Student: The target is a tetratricopeptide repeat protein from Burkholderiaceae: MNEPEDMMREQRIEAISSILHALGDDNLDQAHAQIDNLIELTGLSPDHPDILVFRVLLYIQRGQAIDALHYLNELDEQHCPDLRVMCMYFLGDPFWEGLATELAENDPRPHVRESMALLLNRQPDLAMSGMSGALA

The starting design is an 82-residue minibinder: MKTLKEKLEEAFDKFIKKLAEKEKDYEQLIVDEHDEEFGDVEPTEAEIQFFVGLGNLLIRLRGRSPSFLKAVAHMVIYIFAQ

Here is the predicted structure of the unmutated complex.
């Protein structure tokens, strides 16, 4: 278990878990520090979708979901459309459902389709079939 | 044979449903769901810490709809499973 790739995966998982524990404990300074640690460890941009999920969760937990949405709106519209819809849903923006439906049916990324299907209270595998939102 | 990702998704789907029913002792609920899905497999320390961490986050978010919690869990599990 000392191969470089195995160590990097272990360290990544530990960093992710540390972020989650900090958020669960409402230790927001520690959550911020552990997100920075994950960025340094992975070499990913702070705007990479896998980082941005945690940054948006931190914004939400600080009561700053509107600030997260404004941030996401400054990025390319197709960059993290699922996170943008999550913020809209959280804030009660009435257009969230239409955007979630379009993503669940048409986004080329399976994990985006699946998360949007769950937000719409649908079975994730239905997004792969091209079914309309008949169950919603 | 279910992948780790699939086991996590199923475990948290059940957890979120029980959380929405306002079950008591949410920490024991996390342990019970872990044991149910993983009872025949010895988990790694990293898997345990991830499971507990995500469970605690969902408990903190429990005032939100189950659909929102499921989407959060799915996004986080996707990142973990890569």
């Amino acid at each position: 278990m000392n191969e470089p790739e195995d160590m990097m995966r272990e360290q990544r998982i530990e960093a992710i878990s540390s972020i989650l524990h900090a958020l669960g404990d409402d230790n927001l300074d520690q959550a911020h520090a552990q997100i920075d640690n994950l960025i340094e460890l992975t070499g990913l941009s702070p705007d990479h979708p896998d980082i941005l999920v945690f940054r948006v969760l931190l914004y939400i937990q600080r009561g700053q979901a509107i600030d997260a949405l404004h941030y996401l709106n400054e990025l390319d519209e197709q960059h993290c459309p699922d996170l943008r819809v999550m913020c809209m849903y959280f804030l009660g923006d009435p257009f969230w459902e239409g955007l979630a439906t379009e993503l669940a049916e048409n986004d080329p990324r399976p994990h985006v389709r699946e998360s949007m299907a769950l937000l719409l209270n649908r079975q994730p595998d239905l997004a792969m079939s091209g079914m309309s939102g008949a169950l919603a | 044979m279910k992948t780790l990702k699939e086991k996590l998704e199923e475990a948290f789907d059940k957890f979120i449903k029980k959380l929405a029913e306002k079950e008591k002792d949410y920490e024991q609920l996390i342990v019970d769901e872990h044991d149910e899905e993983f009872g025949d497999v010895e988990p790694t320390e990293a898997e345990i810490q991830f499971f507990v961490g995500l469970g605690n986050l969902l408990i903190r978010l429990r005032g939100r709809s189950p659909s929102f919690l499921k989407a959060v869990a799915h996004m986080v599990i996707y990142i973990f499973a890569q």

How does it sit?

Tutor: Its third helix lies along the target from Ile13 to Gly24, and its fourth covers a hydrophobic patch including target Phe54, Met86 and Leu119. All structures and outcomes here are computed predictions, not measurements.

Student: What about changing binder alanine 46 to phenylalanine and phenylalanine 50 to serine?

Tutor: Ala46 touches target Ile13; Phe50 touches Ile16 and Leu20. The step is predicted to be neutral, so the parent, our best design so far, stays. Phe46 adds target Glu14, perhaps offsetting lost packing at Ser50, which only hydrogen-bonds to Ser17.

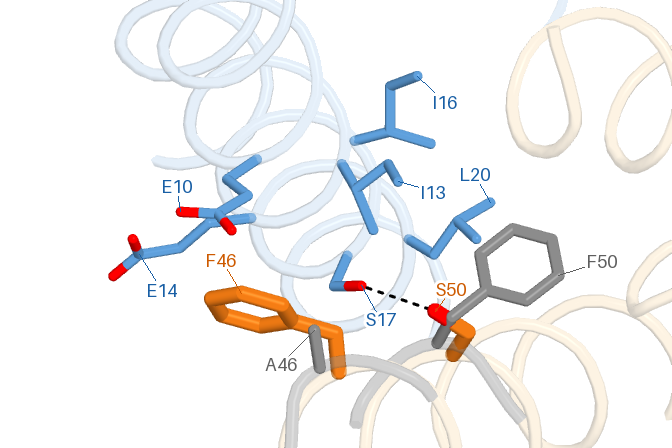
Alanine 46 to phenylalanine and phenylalanine 50 to serine near target Ile13 and Leu20, with old side chains gray, new orange and target blue. Only one of the repeated predictions is pictured each time, with dashes for its possible hydrogen bonds; the discussion ignores those that don't recur across predictions.

Student: And leucine 57 to methionine, phenylalanine 68 to histidine and phenylalanine 80 to aspartate?

Tutor: The originals touch target Leu23, the Met86 patch and Ile13, respectively. Predicted affinity falls sharply. Met57 adds target Leu20, His68 loses Met86 and Leu119, and Asp80 pairs with Arg9. Charge beside hydrophobic Ile13 may be costly, though no change is isolated.

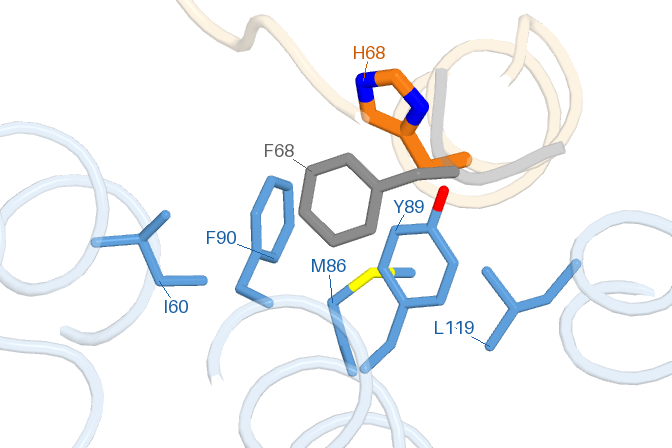
Phenylalanine 68 to histidine near target Met86 and Phe90.

Student: Glutamine 49 to threonine, phenylalanine 50 to asparagine and alanine 71 to asparagine?

Tutor: Gln49 hydrogen-bonds to target His21, Phe50 covers Ile16 and Leu20, and Ala71 meets Met86 and Leu119. This is a far poorer predicted binder. No reliable pose emerges, so blaming polar groups on hydrophobic surfaces is conjecture.

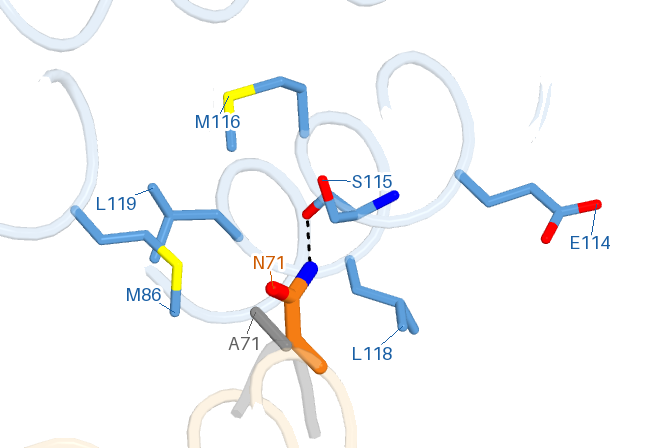
Alanine 71 to asparagine near target Met86 and Leu119.

Student: Leucine 54 to phenylalanine, serine 65 to aspartate and histidine 74 to phenylalanine?

Tutor: Leu54 grazes target Leu20, while Ser65 and His74 hydrogen-bond to Tyr89 and Glu114. The step is expected to hurt. Phe54 still grazes and Asp65 keeps its bond. Phe74 packs more widely but cannot bond to target Glu114, a possible cause.

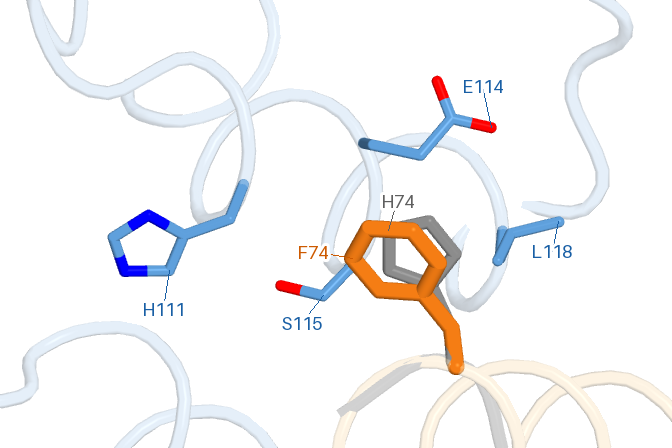
Histidine 74 to phenylalanine near target Glu114.

Student: What of asparagine 56 to lysine, arginine 60 to lysine and lysine 70 to asparagine?

Tutor: Asn56 skims target His21, Arg60 bonds to the Leu23 and Gly24 backbone, and Lys70 touches Leu118. Predicted affinity holds steady. Asn70 keeps that contact, and the new lysines form salt bridges with target Asp25 and Asp26, perhaps balancing the lost backbone bonds.

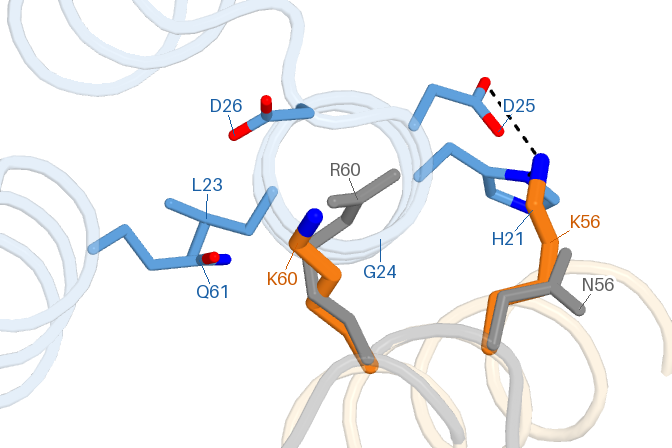
Arginine 60 to lysine and asparagine 56 to lysine near target Asp25 and Asp26.

Student: Valine 76 to phenylalanine and tyrosine 78 to phenylalanine?

Tutor: Val76 rests against target Leu20 and Phe54, and Tyr78 against His111. The pair is computed to be unfavorable. Phe78 keeps His111 and Phe76 adds target Val53 and Leu57, but other binder residues lose contacts, suggesting crowding.

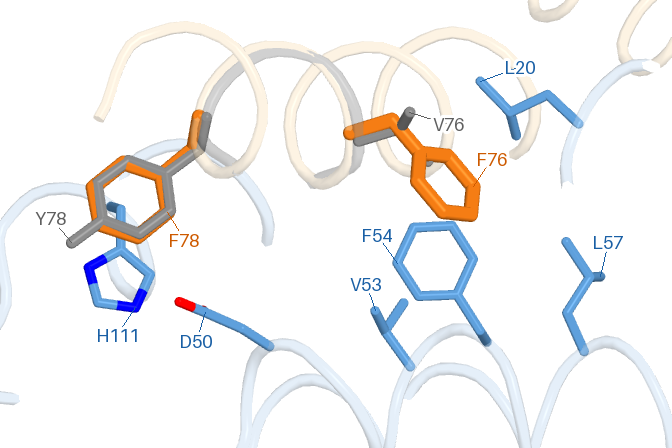
Valine 76 to phenylalanine and tyrosine 78 to phenylalanine near target Phe54 and His111.

Student: Phenylalanine 50 to tyrosine, leucine 57 to isoleucine and isoleucine 79 to methionine?

Tutor: Phe50 and Leu57 line the target's first helix; Ile79 touches target Asp50, Val53 and Phe54, with a backbone bond to Arg12. The step is predicted to be strongly deleterious. Tyr50 keeps its contacts and Ile57 adds target Leu20, but Met79 loses Arg12 and Phe54. An unbranched side chain may fit poorly there.

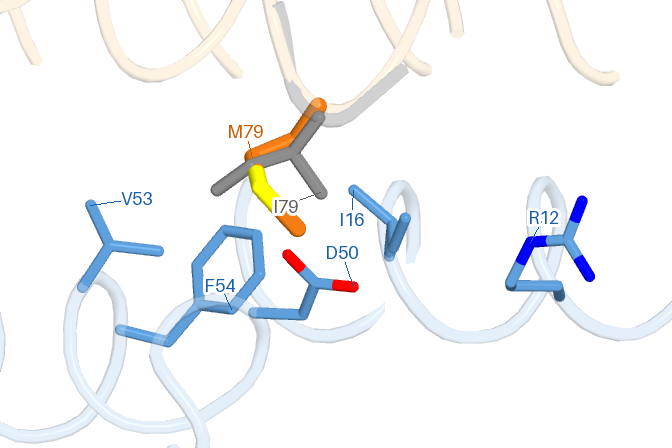
Isoleucine 79 to methionine near target Arg12 and Phe54.

Student: Leucine 8 to methionine, asparagine 56 to lysine and arginine 64 to glutamine?

Tutor: Leu8 has no stable target contact, Asn56 skims His21 and Gly24, and Arg64 touches Phe90. Predicted affinity rises, and this becomes the parent. Met8 stays uninvolved, Gln64 keeps Phe90, and Lys56 bonds to target His21 and Asp25. That charge pairing may help, although it also appeared in a neutral step.

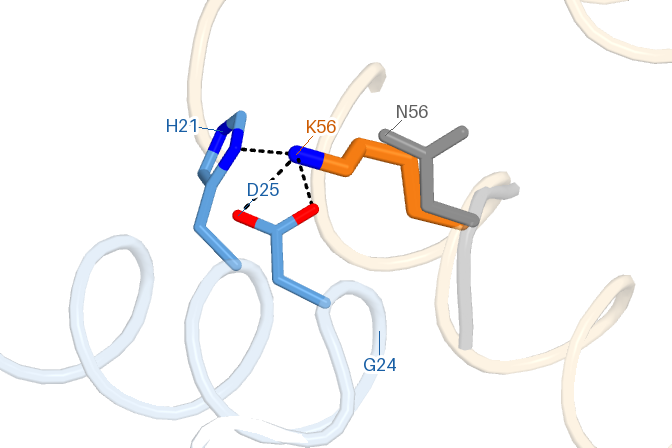
Asparagine 56 to lysine near target His21 and Asp25.

Student: How about lysine 22 to glycine and valine 41 to aspartate?

Tutor: Both sit in binder loops without lasting target contact. This is a far better predicted binder and the new parent. Neither new residue engages the target, while binder Thr44 and Glu47 leave target Glu10. Repulsion between the glutamates may ease, but the contacts don't explain so large a gain.

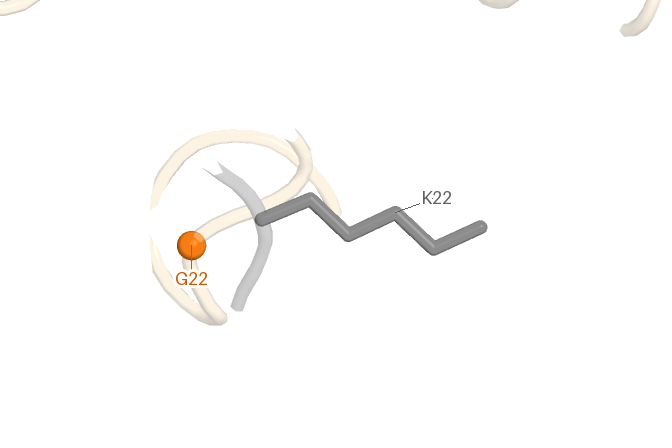
Lysine 22 to glycine, with no target residue nearby.

Student: Leucine 57 to isoleucine, arginine 60 to glutamine and valine 72 to lysine?

Tutor: The originals touch target Leu23, Gly24 and Leu57, respectively. The step is expected to make little difference. Ile57 adds target Leu20, Gln60 supplies backbone hydrogen bonds, and Lys72 lies against target Leu57 and Met86, probably through its hydrocarbon stem.

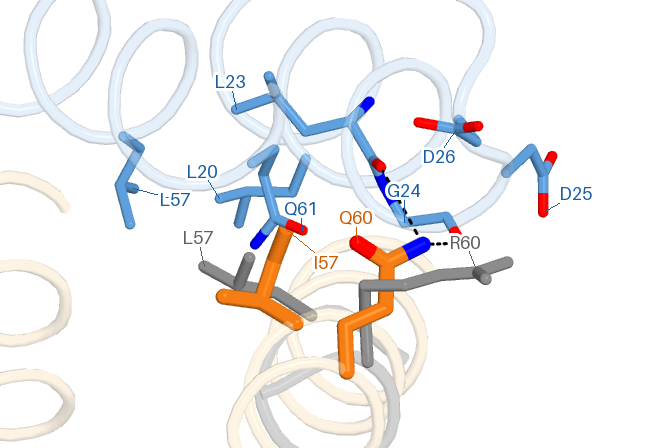
Arginine 60 to glutamine and leucine 57 to isoleucine near target Leu23 and Gly24.

Student: Phenylalanine 68 to lysine, lysine 70 to arginine and phenylalanine 80 to leucine?

Tutor: Phe68 spans target Met86, Tyr89, Phe90 and Leu119; Lys70 meets Leu118, and Phe80 meets Ile13. Predicted affinity barely moves. Lys68 retains only Tyr89 and Phe90, while Arg70 and Leu80 keep their partners, so neither binder ring seems essential.

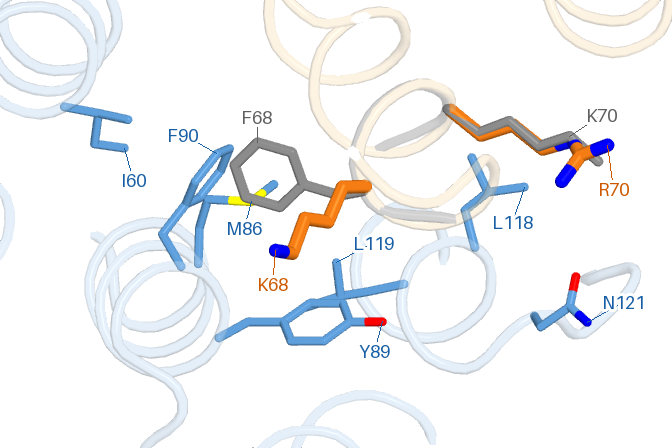
Phenylalanine 68 to lysine and lysine 70 to arginine near target Phe90 and Leu118.

Student: Phenylalanine 15 to isoleucine, glycine 55 to serine and isoleucine 79 to valine?

Tutor: Only Ile79 steadily contacts the target, around Phe54. The step is computed to be favorable and is carried forward. Val79 gives up target Val53 but keeps Arg12, Asp50 and Phe54, and binder Thr44 regains target Glu10. A compact branched residue may suit the site, though Ile15 and Ser55 could act through the fold.

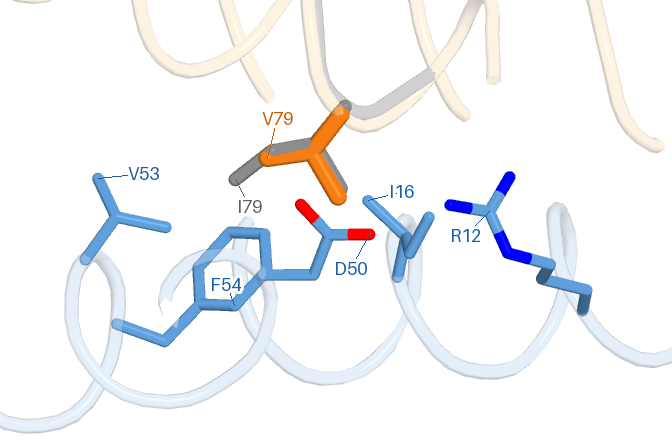
Isoleucine 79 to valine near target Asp50 and Phe54.

Student: And leucine 57 to valine with serine 65 to glutamine?

Tutor: Binder Leu57 now only brushes the target, and Ser65 bonds to Tyr89. The pair is predicted to be neutral. Val57 meets target Leu20 and Leu23, and Gln65 trades the bond for packing, perhaps an even exchange.

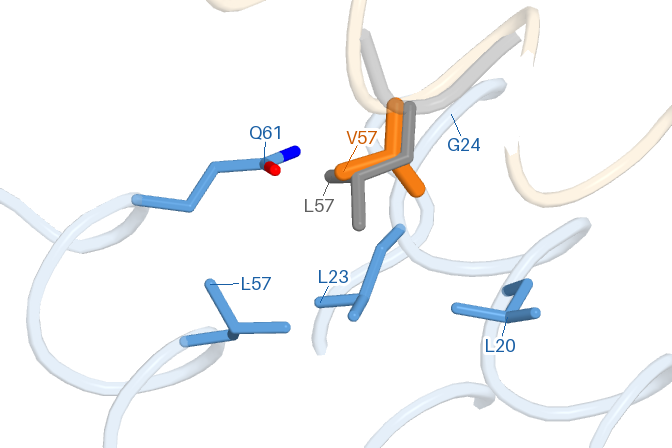
Leucine 57 to valine near target Leu20 and Leu23.

Student: Arginine 60 to lysine, histidine 74 to asparagine and glutamine 82 to lysine?

Tutor: Arg60 bonds to target Gly24 and His74 to Glu114, while Gln82 hardly reaches Asp50. Predicted affinity is about unchanged. The lysines pair with target Asp26 and Asp50. Asn74 keeps its packing without the bond, possibly offset by binder Lys5 pairing with target Glu114.

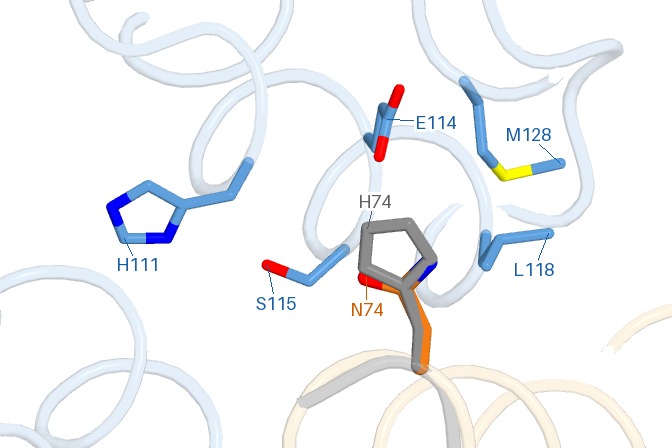
Histidine 74 to asparagine near target Glu114 and Leu118.

Student: Lysine 56 to leucine, arginine 60 to lysine and serine 67 to alanine?

Tutor: Lys56 holds target His21 and Asp25, Arg60 bonds to Gly24, and Ser67 touches Leu119. This is expected neither to help nor to hurt. Ala67 keeps its contact and Leu56 loses both bonds, but Lys60 pairing with target Asp26 may compensate.

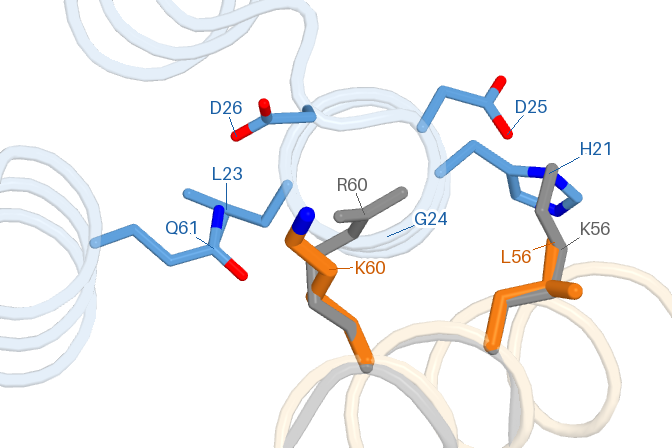
Arginine 60 to lysine and lysine 56 to leucine near target Asp25 and Asp26.

Student: Lysine 56 to serine and glutamine 82 to methionine?

Tutor: Lys56 again holds target His21 and Asp25, and Gln82 grazes Arg12 and Asp50. The computed effect is neutral. Ser56 loses both bonds, while Met82 gains a backbone bond to target Arg12. The salt bridge appears dispensable.

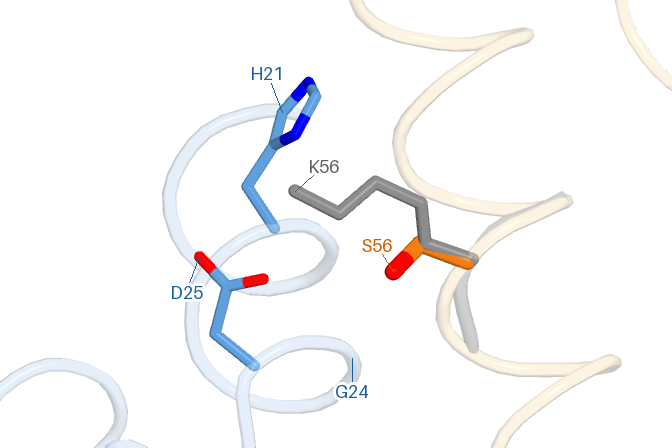
Lysine 56 to serine near target His21 and Asp25.

Student: Which design is best overall?

Tutor: The current parent, a far better predicted binder than the start: MKTLKEKMEEAFDKIIKKLAEGEKDYEQLIVDEHDEEFGDDEPTEAEIQFFVGLSKLLIRLRGQSPSFLKAVAHMVIYVFAQ

It carries Met8, Ile15, Gly22, Asp41, Ser55, Lys56, Gln64 and Val79.

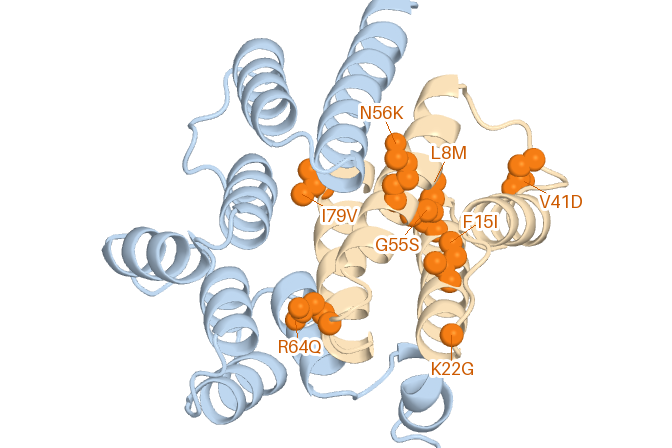
The final complex, target pale blue and binder pale orange, with changed side chains as orange spheres.

Student: What does this target want from a binder?

Tutor: The predictions favor a closely fitted hydrophobic center: Phe50 on target Ile16 and Leu20, small Ala71 and flexible Met75 on target Met86, compact branched residues at 76 and 79 on target Phe54, and a nonpolar residue at 80 on target Ile13. Around it, binder Gln49, Arg60 and His74 hydrogen-bond to target His21, Gly24 and Glu114, though positions 56 and 60 tolerate several side chains.

They disfavor combinations containing phenylalanine at 74 or 76, methionine at 79, aspartate at 80, or asparagines at 50 and 71, although none of these changes appears alone. They also favor looking beyond the interface, since the largest predicted gain comes from two loop changes with no lasting target contact.